The target is the bacterial Immunity protein 22, or possibly one domain of it: MEQEGFVSVWAGVFETDQALKEYFDDIAGRDISPFSLDFFDGCDIYPFDIDFSERSVHEFTTDPEVLVCHYSEGTAIGPELKKLFPQGLEQPCNTAILVYNYRYDPEESGFNPNAPVTFLGAVPCDLD

The starting binder is a nanobody, numbered sequentially along the chain shown: EVQLVESGGGLVQAGGSLRLSCVASGITELSKVMAWYRQPPGNERDWVATIYDDSTFYADSVKGRFTVSRDNAKNTLYLQMNSLEPEDTATYYCWDAKYNIWGQGTLVTVSS

This is the structural model for those sequences.
């Protein structure tokens, strides 16, 4: 659900920036992306503002602070993710997807276990 | 259509070895990033190993015992599993990062 002061974070692996871009591309003009299908139960419209999101492909890491260090709010988000994963991520990831002002709950929406990214958690992040 | 087909699973005694194969069809070369996962009976799917060009990464539980490799001429990804333990019993899946596709899986059973 939309909620100020939170950021929802996924991590995973993409081979290229183009593959990541295509993960968010509109399928058949329906305002549905593969990401939306995987985590938002096939909603035709994102339940969040897609312009309040960031994503990019970087080097592989298991360190949640390194995972997000290149992002706009990485310094604030990294330590909060470290609290959730004090021993690091369970697998190396080269990509994070950040959705600001949104608190994702996998119990509400369900999710595709075959998705190329895994939801890590929603953590405090104040954009003001 | 790109497809992945795993093979090489079977029943093996603890301490034994197996080599799994993942043959990719519908492409002219293997994707740069590929991985092995496994799903133990009644459990969630766990990451095992990833290959990215010449770099390899392993879960702590298999490090030193398992080796991921590729043969681009055969469009095949391999997982060499040595010193197998009963805890390695699982269905093993190959994953291709470029197409986000999974194989059907191959069952490995390690008896004590």
């Amino acid at each position: 659900m939309e909620q100020e002061g939170f950021v929802s974070v996924w991590a995973g692996v993409f081979e290229t920036d183009q593959a990541l871009k295509e993960y968010f591309d509109d399928i058949a003009g329906r305002d549905i992306s593969p990401f939306s299908l995987d985590f938002f139960d096939g909603c035709d419209i994102y339940p969040f503002d897609i312009d309040f999101s960031e994503r990019s492909v970087h080097e592989f890491t298991t360190d949640p602070e390194v995972l997000v260090c290149h992002y706009s709010e990485g310094t604030a988000i990294g330590p909060e993710l470290k609290k959730l994963f004090p021993q690091g991520l369970e697998q190396p990831c080269n990509t994070a997807i950040l959705v600001y002002n949104y608190r994702y709950d996998p119990e509400e929406s369900g999710f595709n276990p075959n998705a190329p990214v895994t939801f890590l958690g929603a953590v405090p992040c104040d954009l003001d | 259509e790109v497809q992945l087909v795993e093979s090489g699973g079977g029943l093996v005694q603890a301490g034994g070895s197996l080599r799994l194969s993942c043959v990719a069809s519908g492409i002219t070369e293997l994707s740069k990033v590929m991985a092995w996962y496994r799903q133990p009976p009644g459990n969630e799917r766990d990451w095992v190993a990833t290959i990215y060009d010449d770099s390899t990464f392993y879960a702590d539980s298999v490090k030193g015992r398992f080796t991921v490799s590729r043969d681009n001429a055969k469009n095949t990804l391999y997982l060499q599993m040595n010193s197998l333990e009963p805890e390695d019993t699982a269905t093993y899946y190959c994953w291709d990062a470029k197409y986000n596709i999974w194989g059907q899986g191959t069952l490995v059973t390690v008896s004590s």

All structures and outcomes here are computed, so statements about binding describe the predicted quality of an interface, with no experiment behind them.

## Candidate 1: N100S

What happens when N100S shortens the binder's Asn100, in the CDR3 loop, to serine?

Result: Predicted binding is much weaker, and the starting nanobody remains the working design. Asn100 rests against the target's Pro116, whereas the serine variant cannot be placed reliably on the target. Serine is still polar, but it may be too short to cover the proline ring.

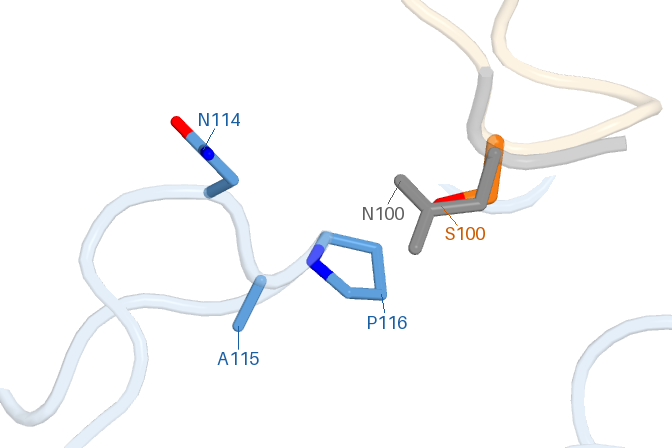
N100S beside target Asn114, Ala115 and Pro116, with the old side chain in gray, the new one in orange and target residues in blue. Each close-up shows one of several predicted models, with close polar atoms joined by dashes; some don't hold up in repeat predictions, and the text doesn't count them.

## Candidate 2: V33F

How does V33F, which puts an aromatic ring into the binder's CDR1, compare with the working design?

Result: It ranks far worse and is dropped. Binder Val33 lies against target Glu15 and Phe60, and its backbone forms a hydrogen bond to Glu15. With phenylalanine, no dependable binding arrangement emerges. A ring near Phe60 could in principle add aromatic contact, but this spot seems to suit valine's compact shape.

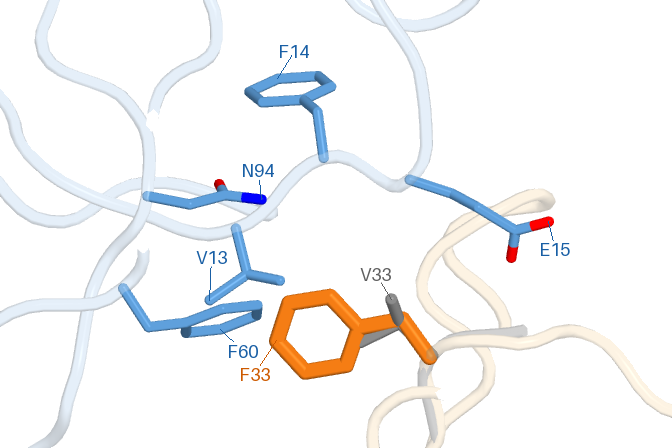
V33F, overlaid on the earlier design's pose, with target Val13, Phe14, Glu15, Phe60 and Asn94.

## Candidate 3: V33P

What does V33P do by placing proline at the same CDR1 position?

Result: Predicted affinity is much lower, so Val33 stays. The valine's contacts with target Glu15 and Phe60 give way to an uncertain complex. Proline is close to valine in size, but it restricts the backbone and lacks an amide hydrogen, either of which could disturb the backbone hydrogen bond to Glu15.

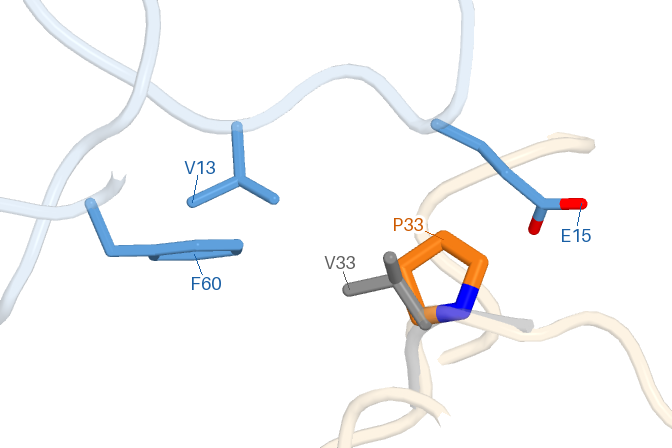
V33P, overlaid on the earlier design's pose, with target Val13, Glu15 and Phe60.

## Candidate 4: A97N

How does the binder fare when A97N replaces a CDR3 methyl group with a polar amide side chain?

Result: The candidate ranks far worse and is set aside. Binder Ala97 only grazes target Val13 and Glu15, yet the asparagine variant has no trustworthy placement. A light contact need not mean spare room, and the amide may be hard to fit or to supply with hydrogen bond partners.

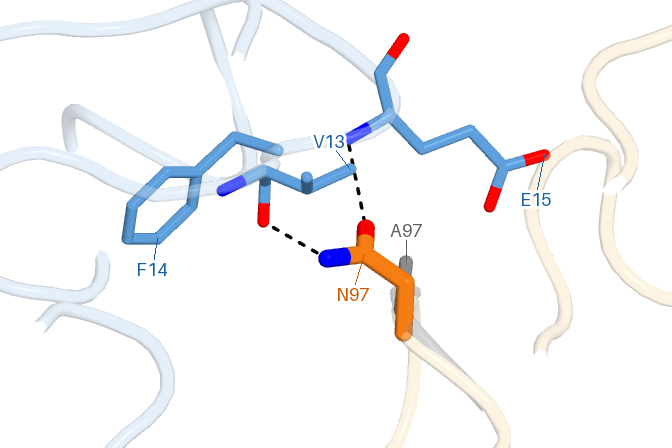
A97N with target Val13, Phe14 and Glu15.

## Candidate 5: W95M

What follows from W95M, which trades a CDR3 tryptophan for a flexible methionine?

Result: Much weaker predicted binding keeps Trp95 in the working design. Its broad ring system covers target Val13 and Pro116, and with methionine the binder's position becomes uncertain. Methionine is also hydrophobic, which suggests that this nonpolar patch needs tryptophan's size and shape as well.

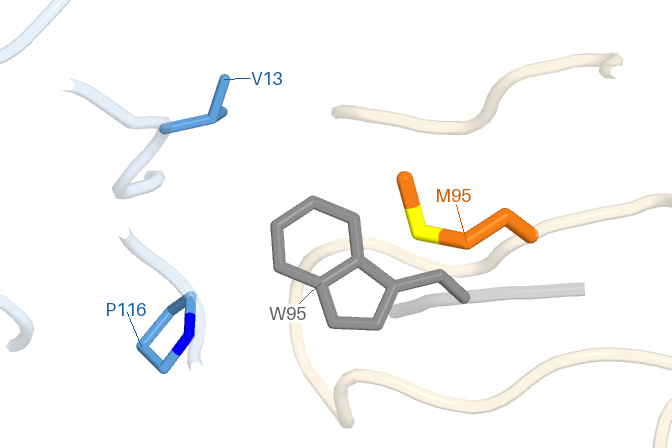
W95M with target Val13 and Pro116.

## Candidate 6: K98Q

What is the effect of K98Q, which removes a positive charge from the binder's CDR3?

Result: Predicted affinity is far lower, and the lysine is retained. Binder Lys98 lies along target Glu15, while the glutamine variant yields no convincing complex. No salt bridge is modelled for the lysine, but its charge may still help beside an acidic residue in a way that a neutral amide cannot.

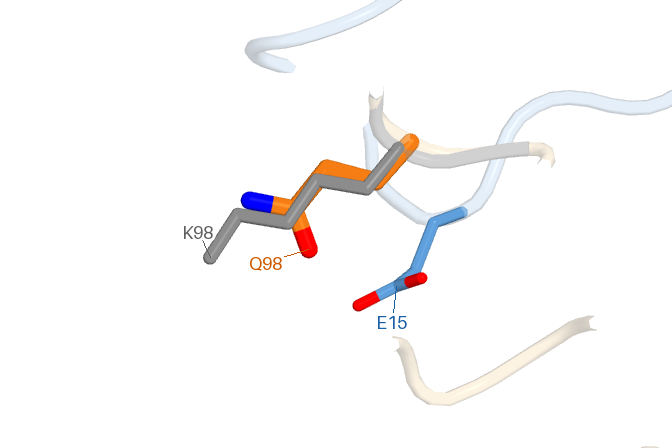
K98Q, overlaid on the earlier design's pose, with target Glu15.

## Candidate 7: T50V

Where does T50V rank, given that it exchanges a hydroxyl for a methyl group in the binder's CDR2?

Result: It ranks far worse than the working design, which keeps Thr50. The threonine just brushes target Phe60, and the valine variant cannot be positioned with confidence. So faint a contact does not explain the loss. Since the two side chains are similar in shape, the hydroxyl may have a structural role.

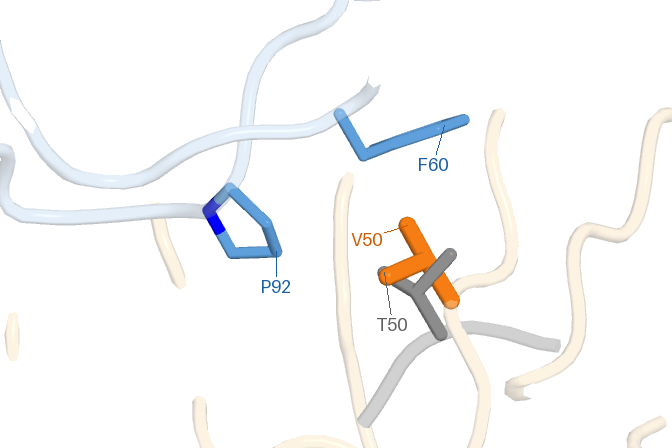
T50V with target Phe60 and Pro92.

## Candidate 8: S31R

What happens when S31R brings a long, positively charged side chain into the binder's CDR1?

Result: Predicted binding is much weaker, and the mutation is discarded. Binder Ser31 makes only glancing contact with target Glu15. Arginine might be expected to pair with that glutamate, but no reliable complex appears. Its bulk, or its effect on the loop, may outweigh any attraction between the charges.

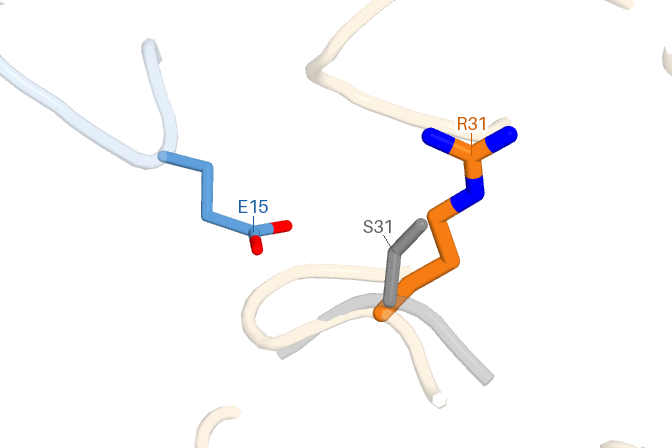
S31R, overlaid on the earlier design's pose, with target Glu15.

## Candidate 9: S31G

What happens when S31G removes the side chain from that CDR1 position?

Result: Predicted binding is stronger, and S31G enters the working design. Like the serine before it, binder Gly31 only grazes target Glu15, so direct contact does not account for the gain. Glycine allows backbone angles that other residues resist, and it may let the neighboring binder residues Lys32 and Val33 settle more comfortably against Glu15.

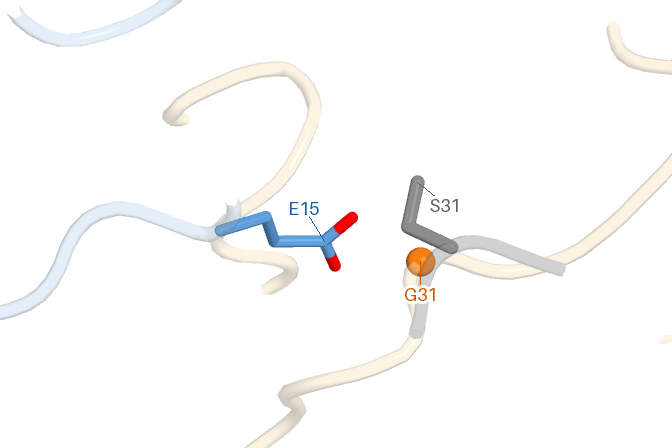
S31G with target Glu15.

## Candidate 10: T50S

With Gly31 in place, how does T50S fare, keeping the CDR2 hydroxyl while removing a methyl group?

Result: The candidate ranks far worse, so Thr50 stays. In this working design the threonine lightly touches target Pro92, whereas serine has no consistent contact with the target. Taken with T50V, this suggests that both the hydroxyl and the branched shape matter, perhaps for supporting the binder's own structure.

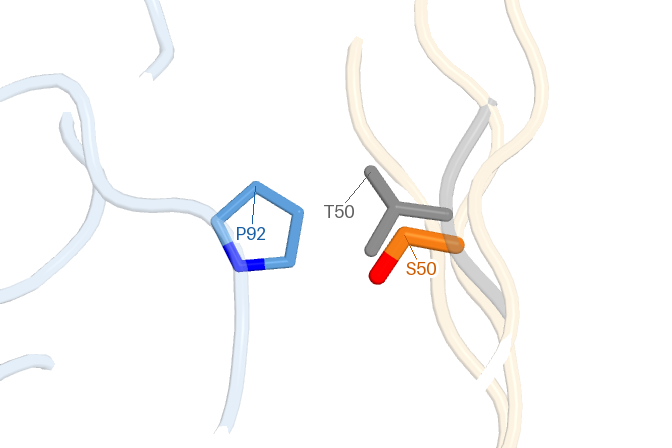
T50S with target Pro92.

## Candidate 11: N100H

What does N100H change by putting a histidine ring into the binder's CDR3?

Result: Predicted affinity is much lower, and Asn100 is retained. His100 keeps the asparagine's contact with target Pro116 and also reaches target Phe14. Elsewhere, however, binder Val33 stops resting against target Glu15, and binder Arg45 loses its hydrogen bond to the backbone of target Pro113. The ring may gain its local contact by shifting the rest of the binder.

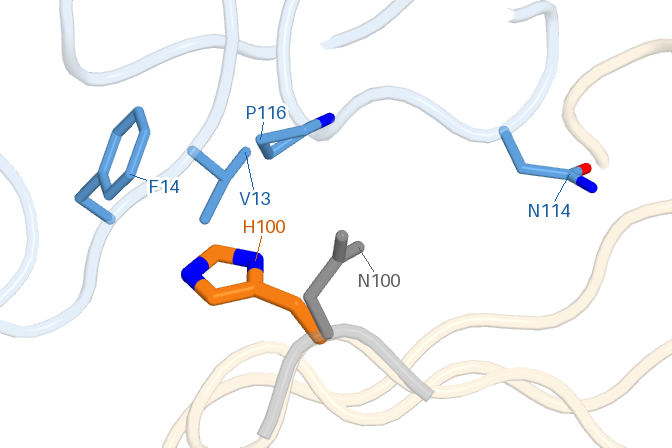
N100H with target Val13, Phe14, Asn114 and Pro116.

## Candidate 12: A97Y

How does the design respond to A97Y, which replaces the small CDR3 alanine with tyrosine?

Result: It ranks far worse, and the working design is unchanged. Binder Ala97 sits at the edge of contact with target Val13 and Glu15, while the tyrosine variant finds no dependable fit. Asparagine and tyrosine differ in chemistry but are both larger than alanine, so limited space is a plausible shared cause.

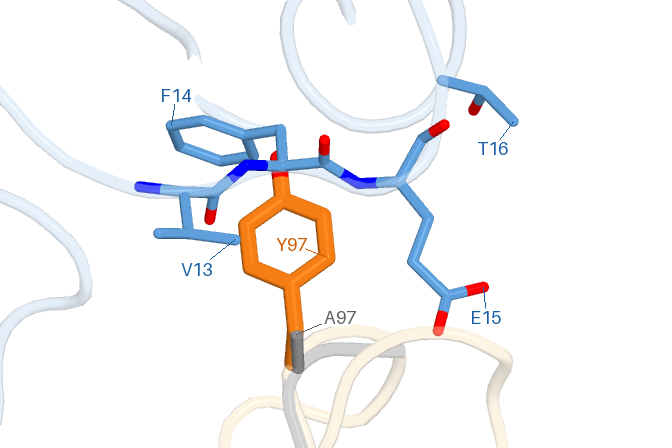
A97Y, overlaid on the earlier design's pose, with target Val13, Phe14, Glu15 and Thr16.

## Candidate 13: N100W

What comes of N100W, which installs tryptophan at position 100 of the binder's CDR3?

Result: Predicted binding is far weaker, so the mutation is not kept. Trp100 leaves the asparagine's partner, target Pro116, and lies against target Phe14, Ala19 and Tyr23. Binder Arg45 again loses its hydrogen bond to the backbone of target Pro113. With serine, histidine and tryptophan all ranking far worse, asparagine seems well sized to meet Pro116 without disturbing other contacts.

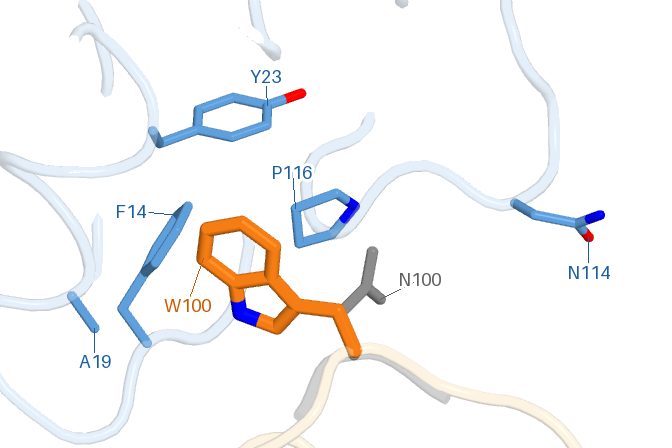
N100W with target Phe14, Ala19, Tyr23, Asn114 and Pro116.

## Candidate 14: Y52M

How does Y52M compare, with a flexible methionine in place of the binder's CDR2 tyrosine?

Result: It ranks about the same, and the working design stays as it is. Met52 lies against target Phe60, as Tyr52 does. This contact apparently does not require an aromatic ring on the binder's side, in contrast to the large loss when methionine replaces binder Trp95.

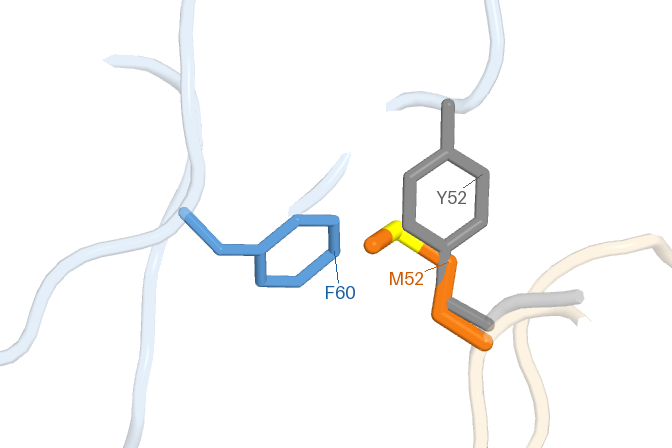
Y52M with target Phe60.

## Candidate 15: G31T

What is the effect of G31T, which gives position 31 in the binder's CDR1 a branched, polar side chain?

Result: Predicted affinity is much lower, and Gly31 stays. Both residues only skim target Glu15, but with threonine, binder Tyr37 no longer nestles against target Gln91. An unfavorable approach between the negative charges of binder Asp96 and target Glu15 also disappears, without rescuing the candidate. The results for glycine, serine, threonine and arginine suggest that the loop sits best with minimal bulk here.

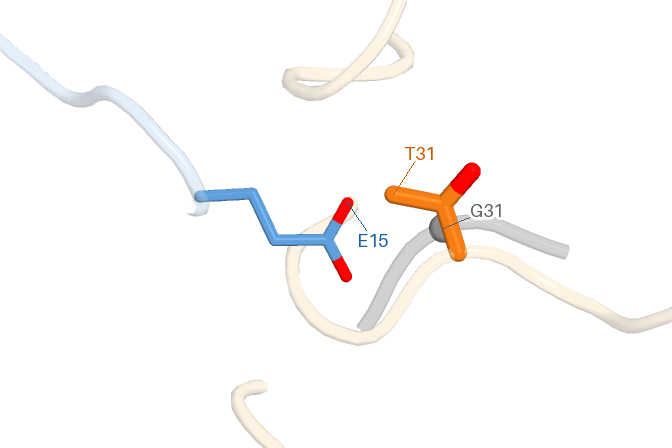
G31T with target Glu15.

## Candidate 16: W95Y

Where does W95Y rank, with one aromatic residue exchanged for another in the binder's CDR3?

Result: It ranks far worse and is dropped. Binder Trp95 spans target Val13 and Pro116, whereas the tyrosine variant has no well-defined placement. Neither methionine's hydrophobic chain nor tyrosine's single ring stands in for it, which points to a need for tryptophan's broad, fused rings.

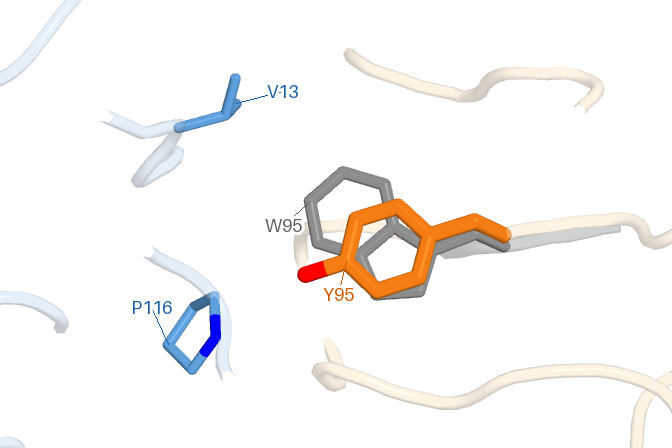
W95Y with target Val13 and Pro116.

## Candidate 17: K32Y

What follows when K32Y replaces the binder's CDR1 lysine with tyrosine?

Result: Predicted binding is weaker, so Lys32 remains. Tyr32 preserves both the backbone hydrogen bond to target Glu15 and the close contact with it, so the contacts alone do not explain the decline. Losing a positive charge near the glutamate is a possible cause, as with K98Q.

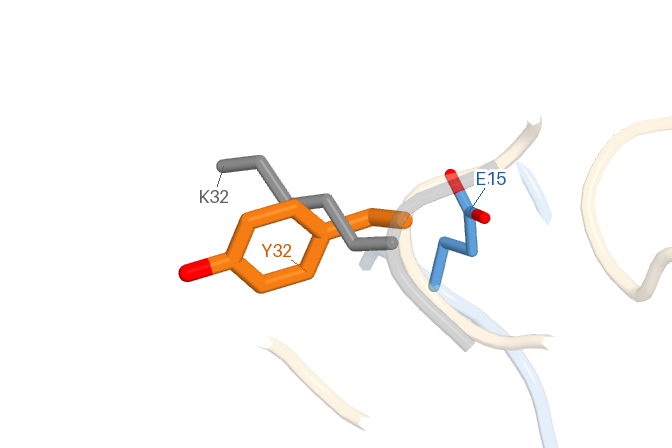
K32Y with target Glu15.

## Candidate 18: Y52F

What does Y52F do by removing the hydroxyl from the binder's CDR2 tyrosine?

Result: Predicted affinity is essentially unchanged, and the mutation is not carried forward. Phe52 meets target Phe60 just as Tyr52 does. In agreement with the methionine candidate, the tyrosine hydroxyl appears to contribute little.

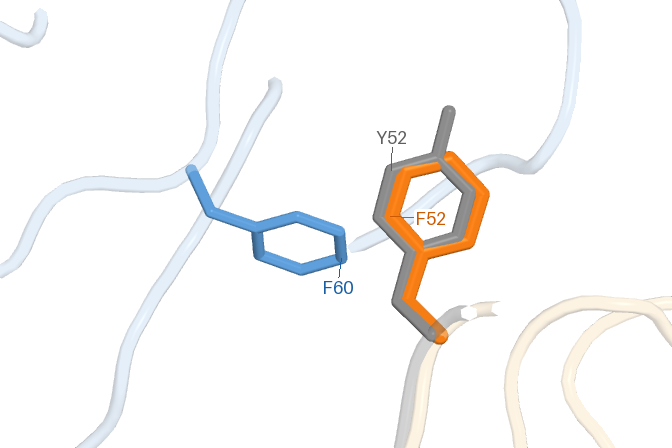
Y52F with target Phe60.

## Candidate 19: Y52N

What does Y52N do by replacing that CDR2 ring with a small polar amide?

Result: Predicted affinity is higher, and Y52N joins S31G in the working design. Asn52 keeps the tyrosine's contact with target Phe60 and gains no new partner, so the reason is not evident from its contacts. Since tyrosine, phenylalanine and methionine rank alike, a shorter, more polar side chain may fit more easily while exposing less nonpolar surface to water.

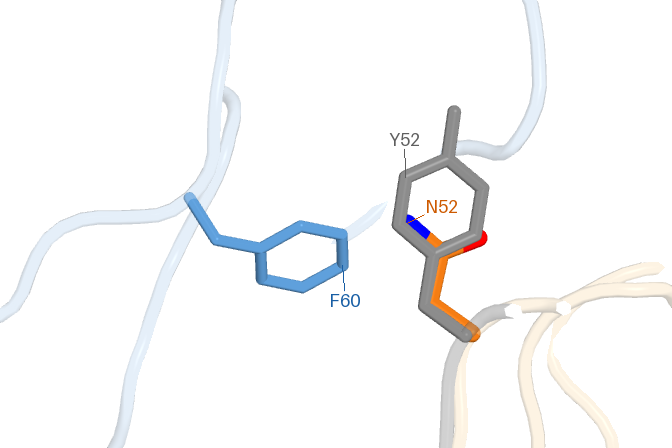
Y52N with target Phe60.

## Which design ranks best overall?

The best design carries S31G and Y52N. It ranks far better than the starting nanobody, and its interface is predicted with confidence.

Its sequence is: EVQLVESGGGLVQAGGSLRLSCVASGITELGKVMAWYRQPPGNERDWVATINDDSTFYADSVKGRFTVSRDNAKNTLYLQMNSLEPEDTATYYCWDAKYNIWGQGTLVTVSS

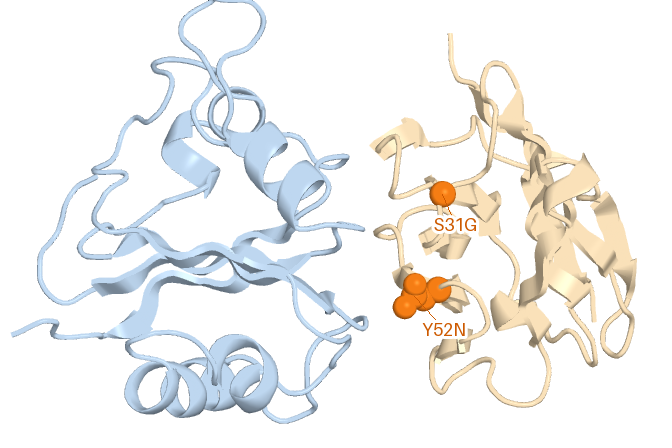
The whole final complex, with the target in pale blue, the binder in pale orange and the changes S31G and Y52N as orange spheres.

## What does this target want from a binder?

The predictions favor a binder that fits closely against the target's loops. Target Glu15 takes backbone hydrogen bonds from binder Lys32 and Val33 and also contacts binder Lys98. Lysine is preferred to the neutral replacements tried at 32 and 98, perhaps partly because binder Asp96 brings another negative charge close to Glu15. Position 33 favors a compact valine, which in the final design also meets target Val13 and Phe60.

On the nonpolar patch of target Val13 and Pro116, the predictions favor tryptophan at binder position 95, with asparagine at 100 against the proline. The binder's framework contributes too: Tyr37 forms a hydrogen bond to target Gln91, Arg45 bonds to target Asn114 and the Pro113 backbone, Trp47 covers target Gln91 and Pro92, and Trp102 meets target Asn114. In CDR2, Phe57 lies against target Phe60 and Pro92. Neither Phe57 nor these framework residues are varied, so their importance is inferred from contacts alone.

Both predicted gains come from smaller residues: glycine at binder position 31 and asparagine at 52. The predictions also favor keeping binder Thr50 and Ala97, although both make only faint contact. They disfavor added bulk at 31, 33 and 97, proline at 33, smaller substitutes at 95 and 100, and rings at 100 that reach new target surface while the hydrogen bond from binder Arg45 to target Pro113 is lost.